Designing a helical minibinder against a bacterial CPCC domain protein

The starting design was a 93-residue minibinder that laid its second and third helices against the target, a bacterial cysteine-rich CPCC domain-containing protein. Every structure and binding outcome described here came from computation rather than experiment.

Target sequence: MIERTCDLCAAARLTTWYHEDTVCWVADCEICDVPMVVWRRHGTAPPASELAHMTATLERVARERFGEFWVDGHRRNIPDHWHAHGRPQGAAALSWWTRRLRR

Starting binder sequence: NEEEKLLEFLESLKEKLENEVKERIEENLDDEIKEEYKSSALKFIASNIKALTLLVISGEVDEEMLERAKEMIEDELEDMLEDYEEAVEEQNQ

Structure prediction before any mutation:
């Protein structure tokens, strides 16, 4: 299902994209500047097989980007379209802050 | 010294944010929604404060940089808390 007013359904290429397939795409969140995995379909409850696929894909991307990470399944500003973030942890969070705090 | 001042800044910020989570989440609770949002918010706070503390100890950040980091953290946490409060309203209706 595609919802015309949903920004995640639009799938605009505004940031770096790391992965895409028929189930999902993974790109940097425009606001958070960390990778997020976004379900291609609009809704909150992906089938179990697609949920497992998206989670594994996000973990692969986040591990390559940060090494240490945690998966934040909280649906921030778009609660009606399933997505998740891979956020840096430990040494990777240190590096992430250094980059963000430069001008 | 300046390092001590910056570490006190971060400790004060951590306490402020943790108290805000406790006030806004625990006062209006359904147990299942509470645990998901509270855990995510507290983990977000802890992870970022720890990273910034290490940057202060290494001498890589100054007061202006910490003020910018504070604004970024507070904005993200506010979004998380607003989402929680909206979810609670939907559940109670």
């Amino acid at each position: 299902m595609i919802e015309r007013t949903c920004d995640l359904c639009a799938a605009a290429r505004l940031t770096t994209w790391y992965h895409e397939d028929t189930v999902c795409w993974v790109a940097d969140c425009e606001i958070c500047d960390v990778p997020m995995v976004v379900w291609r379909r609009h809704g909150t409850a992906p089938p179990a097989s697609e949920l497992a696929h998206m989670t594994a894909t996000l973990e692969r991307v986040a591990r390559e980007r940060f090494g240490e990470f945690w998966v934040d399944g909280h649906r921030r500003n778009i609660p009606d379209h399933w997505h998740a973030h891979g956020r840096p942890q430990g040494a990777a969070a240190l590096s992430w802050w250094t980059r963000r705090l430069r001008r | 010294n300046e390092e001590e001042k910056l570490l006190e800044f971060l400790e004060s910020l951590k306490e402020k944010l943790e108290n805000e989570v406790k006030e806004r989440i625990e006062e209006n609770l359904d147990d299942e929604i509470k645990e998901e949002y509270k855990s995510s918010a507290l983990k977000f706070i802890a992870s970022n404060i720890k990273a910034l503390t290490l940057l202060v100890i290494s001498g890589e950040v100054d007061e202006e940089m910490l003020e910018r980091a504070k604004e970024m953290i507070e904005d993200e946490l506010e979004d998380m808390l607003e989402d929680y409060e909206e979810a609670v309203e939907e559940q109670n209706q």

The interface centred on W97, in a helix of the target. Binder N48 and L52 from helix 2 and A69, M72 and I73 from helix 3 surrounded it, with N48 also forming a hydrogen bond. Nearby, binder A51 and L55 met target L94, while binder M65 and R68 met target L101. Farther along, binder F44 rested on target W70, and binder E76 formed a salt bridge with target R87.

1. What A51K did was reduce predicted binding relative to the starting design. The alanine, in binder helix 2, had nestled against target A93 and L94, and with lysine there the binder could not be placed reliably. A long, charged side chain probably suited this close, nonpolar contact poorly. The change was dropped.

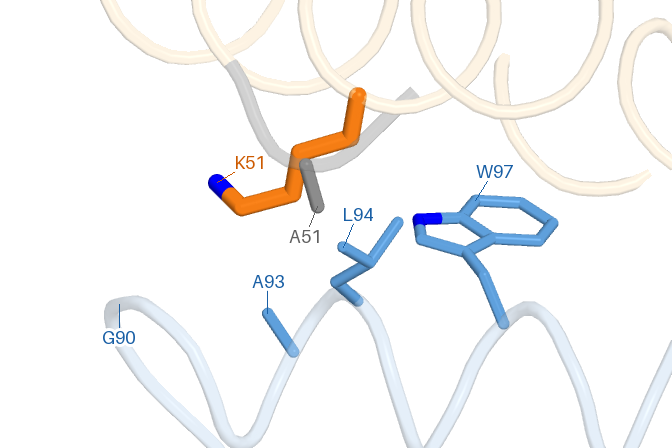
A51K beside target A93, L94 and W97, with the old side chain in gray, the new one in orange and target residues in blue. Each close-up shows one of several predicted models, with close polar atoms joined by dashes; only those that persist from model to model count as bonds in the text.

2. When the binder took on A51S, the result was a predicted loss of binding, and no dependable arrangement of the complex emerged. Serine is only a little larger than alanine, so bulk alone seemed an incomplete explanation at this position. Serine and lysine both bring polar groups, which may have been costly to bury against target A93 and L94. Alanine stayed.

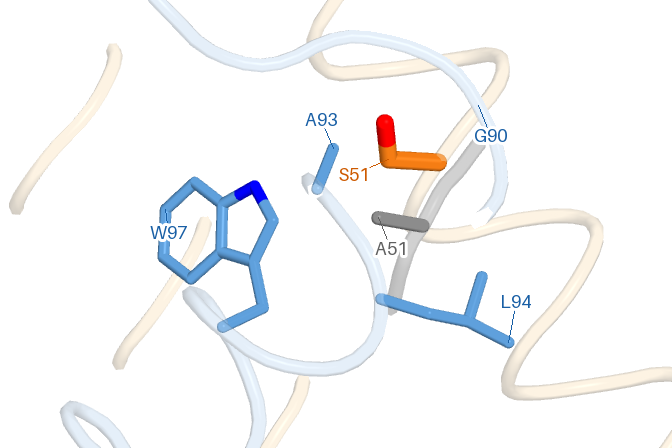
A51S with target G90, A93, L94 and W97.

3. A69Y likely made the binder looser than the starting design, and its modelled position became uncertain. In binder helix 3, A69 had touched target W97 and L101. An aromatic ring can pair well with such residues, but it needs room, and a site filled by a methyl group probably offered too little. The starting design was kept.

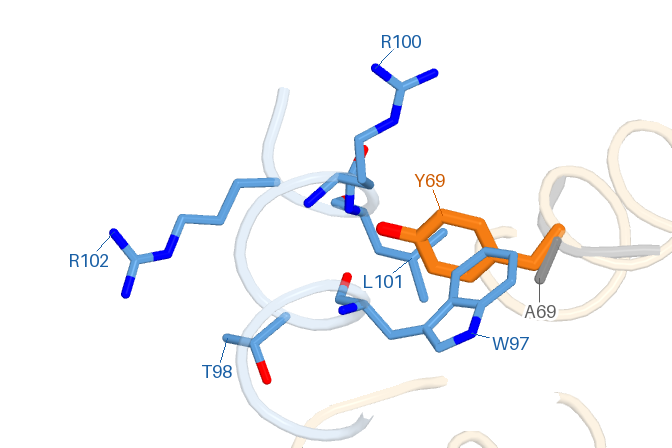
A69Y laid onto the earlier design's pose, near target W97, R100 and L101.

4. Carrying L54E, the modelled complex appeared more stable than that of the starting design. Leucine in binder helix 2 had only grazed target L94, whereas glutamate settled against it, although binder L55 lost its contact with target W97. Glutamate may have laid its methylene groups on L94 while leaving its charge in water. This variant became the best design so far.

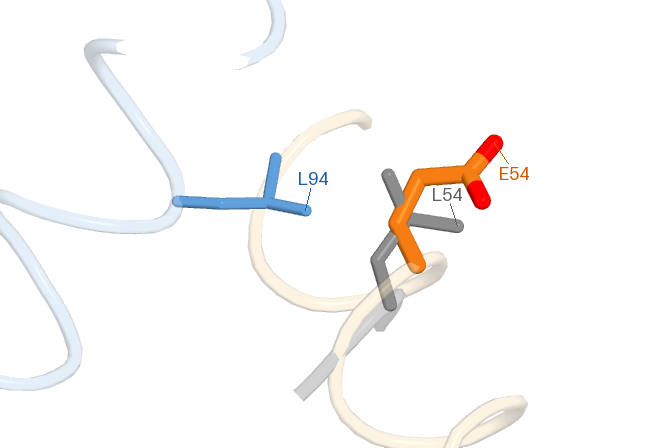
L54E next to target L94.

5. With L52A/E76Q/D83E, predicted binding deteriorated sharply versus the best design so far. In that design, binder L52 lay against target W97, binder E76 formed salt bridges with target R76 and R87, and binder D83 brushed target R76 and N77. The variant had no trustworthy placement and was discarded. Lost nonpolar surface or lost charge pairing could have contributed, but the effects could not be separated.

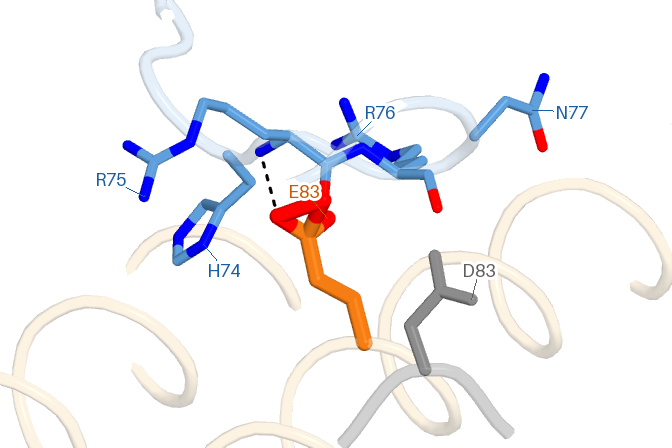
D83E beside target H74, R75, R76 and N77.

6. The N48T/M65W/R68D variant lost a great deal of predicted affinity and was set aside. Binder N48 had hydrogen-bonded to target W97, while binder M65 and R68 had leaned on target L101, the arginine also bonding to its backbone. Threonine and aspartate might not have reproduced those hydrogen bonds, and tryptophan added bulk. Without a reliable model of the new complex, no single change could be blamed.

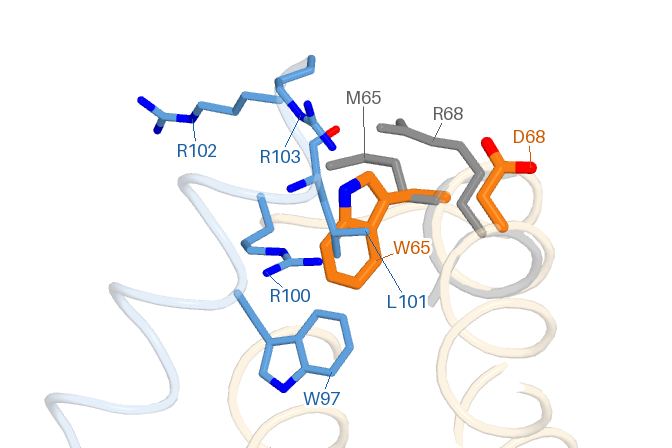
M65W and R68D laid onto the earlier design's pose, near target R100, L101 and R102.

7. The effect of L55F/M72L/M80Q was to cut predicted binding steeply. Binder L55 had contacted target L94, binder M72 had covered target W97 and R100, and binder M80 had met target R76. The variant found no convincing fit. A rigid ring, a branched chain or a polar amide might each have disturbed the packing, and none of the changes was kept.

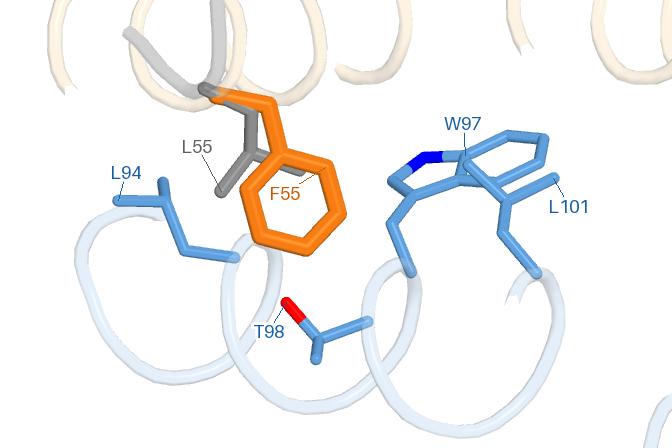
L55F laid onto the earlier design's pose, with target L94, W97 and T98.

8. When the binder took on M65E, the result was essentially no change in predicted binding. Methionine in binder helix 3 had rested on target L101, which glutamate hardly reached. That contact therefore seemed to contribute little, perhaps because binder R68 and A69 also lay against L101. The best design so far retained methionine.

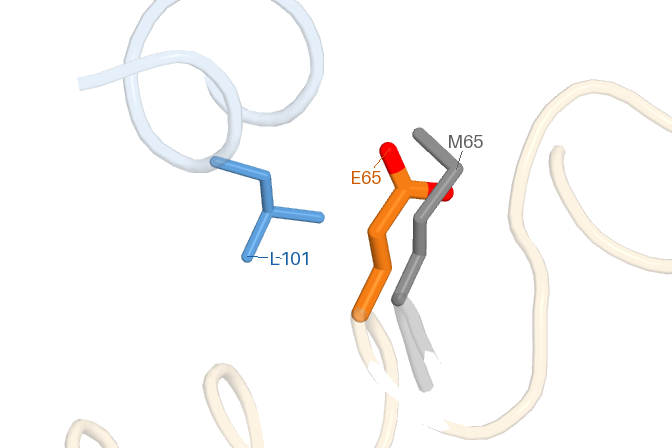
M65E beside target L101.

9. S47V likely made the binder much tighter than the best design so far, according to the prediction. Serine in binder helix 2 had made only glancing contact with target W70 and P88, while valine sat against target Q89. Replacing a hydroxyl with a branched, nonpolar group plausibly filled a loosely packed spot. The change was carried forward alongside L54E.

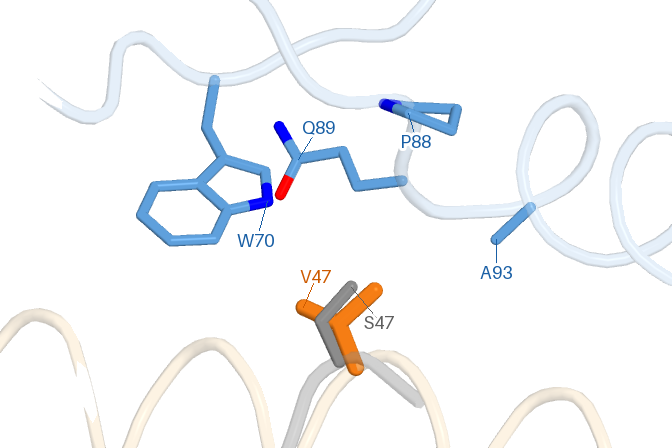
S47V among target W70, P88, Q89 and A93.

10. Carrying E36I/L52V/L55K, the modelled complex appeared about as stable as that of the best design so far. Binder residue 36 traded a faint touch on target H74 for contact with target G73, and binder V52 still reached target W97. Binder K55 kept the packing against target L94, hydrogen-bonded to its backbone, and both touched and bonded to target T98. Binder M80 also gained contact with target H74. These additions brought no clear benefit, possibly because hydrogen bonds near the surface merely replace bonds to water. The changes were not adopted.

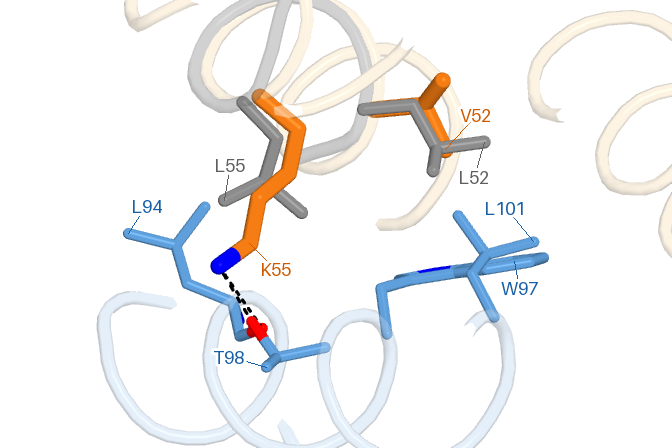
L55K and L52V with target L94, W97, T98 and L101.

11. With A69L, predicted binding deteriorated versus the best design so far. Leucine still touched target W97 and L101, but the binder shifted. Binder E36, F44 and V47 gained contacts with target G73, W97 and W70, respectively, while binder A51, L52 and E54 lost theirs with target A93, W97 and L94. As with tyrosine, the larger side chain probably did not fit the original arrangement, so alanine remained.

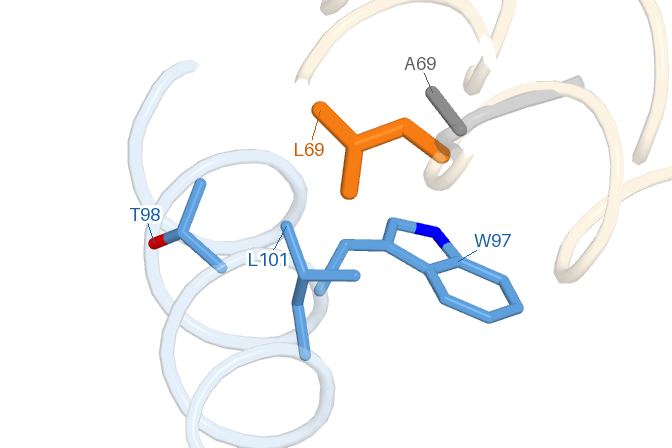
A69L near target W97, T98 and L101, with the old binder laid onto the new pose.

12. The F44I variant roughly kept its predicted affinity. Isoleucine in binder helix 2 preserved the contact with target W70 and also reached target R87, while binder E76 picked up target C32. An aromatic ring thus seemed unnecessary here, provided another hydrophobic side chain covered W70. With no clear gain, phenylalanine stayed.

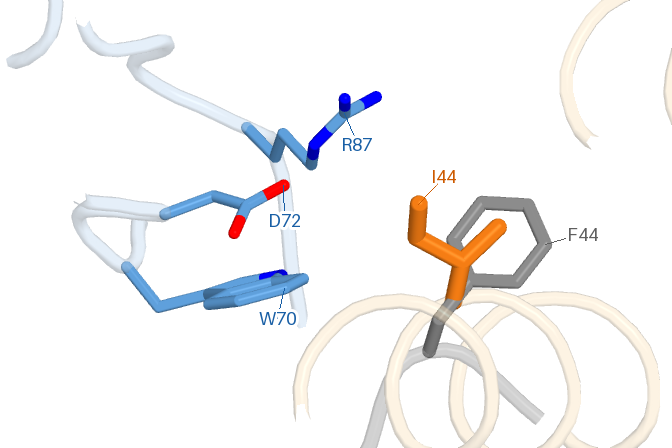
F44I beside target W70, D72 and R87.

13. What S40N/A51E/L55F did was greatly reduce predicted binding, leaving the binder without a credible position. Binder S40 had hydrogen-bonded to target D72, binder A51 had sat against target A93 and L94, and binder L55 had also met L94. Trouble from a charge at position 51 would agree with the A51K result, although either accompanying change could have added to the loss. The variant was rejected.

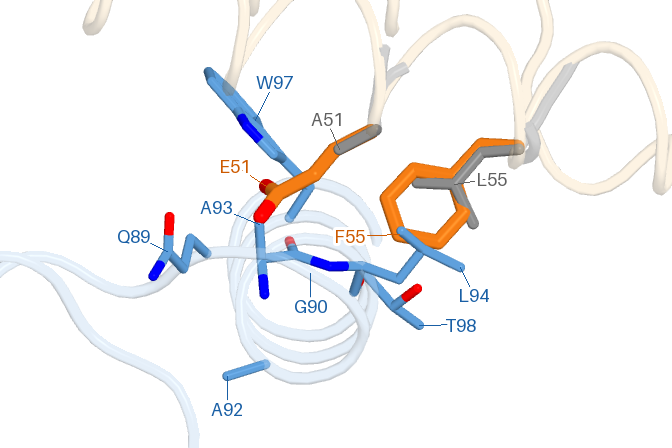
L55F and A51E laid onto the earlier design's pose, near target A93, L94 and W97.

14. When the binder took on E36M/Y37H/E76V, the result was an improvement in predicted binding. In binder helix 2, M36 lay along target loop residues H74 and R75, where glutamate had only skimmed H74, and binder residue 37 moved from target H74 to R75. In helix 3, binder residue 76 exchanged its salt bridge with target R87 for contact with target C32. Binder D79 gained a salt bridge with target R4 and contact with target I31, and binder M80 now rested on target R87. Broader packing and the new charge pair may have outweighed the lost bridge, though no one change could be credited. All three were carried forward.

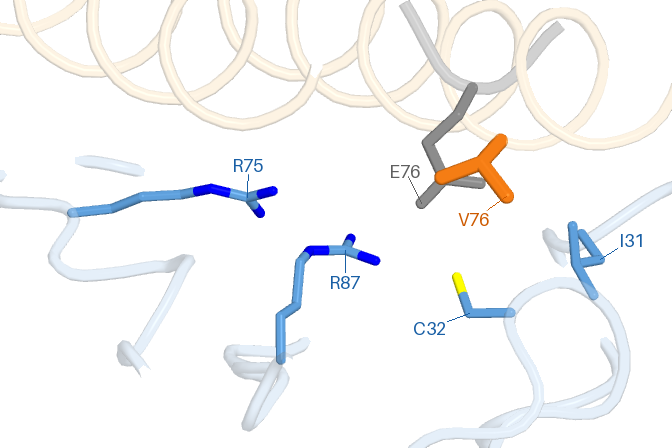
E76V among target I31, C32, R75 and R87.

15. A51L/L55F/A87F was predicted to make the binder far looser than the best design so far. Binder A51 and L55 had flanked target L94, and binder A87 had scarcely reached target P79. Every change added bulk, so crowding was a plausible cause, but the new complex was too uncertain to show it. L55F had now appeared in several large losses, always in company, leaving its own effect unknown. The changes were dropped.

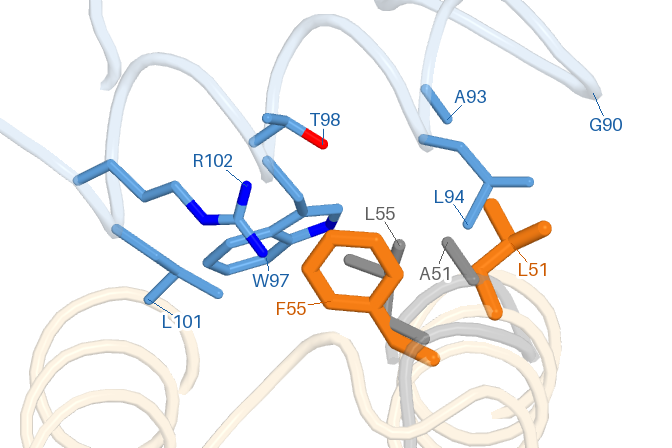
A51L and L55F with target A93, L94, W97 and T98.

16. Carrying M36S, the modelled complex appeared about as stable as that of the best design so far. Binder residue 36 gave up its packing against target H74 and R75 for a hydrogen bond to H74, and binder H37 gained contact with that same histidine. One kind of interaction seemed to compensate for the other along this loop. Methionine was retained.

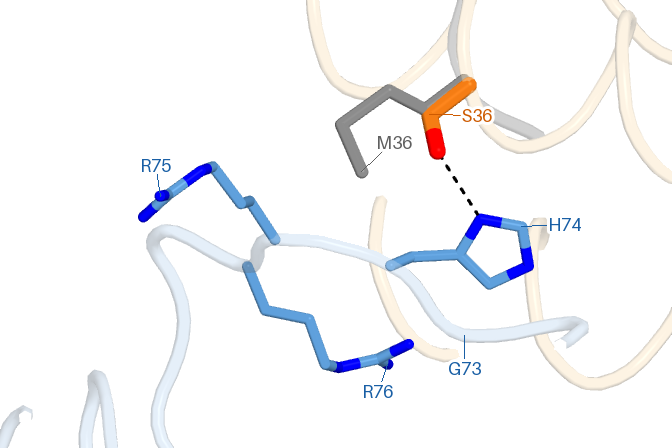
M36S beside target G73, H74, R75 and R76.

17. With E32T/F44H/A69P, predicted binding deteriorated severely versus the best design so far, and no well-defined complex emerged. Binder E32 had lacked a steady target contact, binder F44 had covered target W70, and binder A69 had touched target W97 and L101. Proline lacks the backbone hydrogen that a helix relies on and may have distorted helix 3, while histidine made position 44 more polar. Neither explanation was isolated, and the variant was discarded.

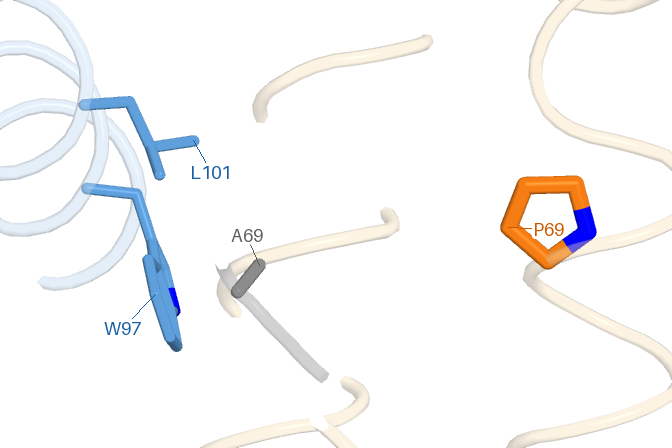
A69P laid onto the earlier design's pose, next to target W97 and L101.

The best design overall carried E36M/Y37H/S47V/L54E/E76V. It was predicted to bind far better than the starting design, and its interface was modelled with confidence.

Final binder sequence: NEEEKLLEFLESLKEKLENEVKERIEENLDDEIKEMHKSSALKFIAVNIKALTELVISGEVDEEMLERAKEMIEDVLEDMLEDYEEAVEEQNQ

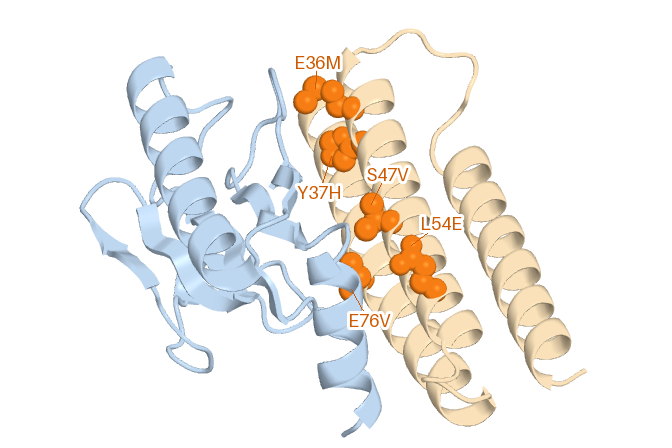
The whole final complex, with the target in pale blue, the binder in pale orange and the side chains that differ from the start as orange spheres.

Taken together, the predictions favored a close fit around the target helix bearing A93, L94, W97 and L101. Binder N48 supplied a hydrogen bond to W97, and the hydrophobic binder residues L52, M72 and I73 surrounded the ring, although none of these was changed alone. Binder positions 51 and 69 did best with alanine, since every replacement tried, singly or in combination, lowered predicted binding.

Around that core, the predictions favored a compact hydrophobic valine at binder position 47, against target Q89, and glutamate at position 54, against target L94. Either phenylalanine or isoleucine served at binder position 44, over target W70. Binder M36, H37 and V76 helped as a group, meeting target loop residues H74, R75 and C32, and serine did about as well as methionine at position 36. Binder position 65 tolerated a charge, as did position 55 within a combined variant.

The predictions argued against polar or charged side chains at binder position 51 and bulky ones at position 69. Proline at 69 and phenylalanine at 55 also looked risky, though both were seen only alongside other changes. For this target, they favored keeping the tight core intact and extending the packing around it.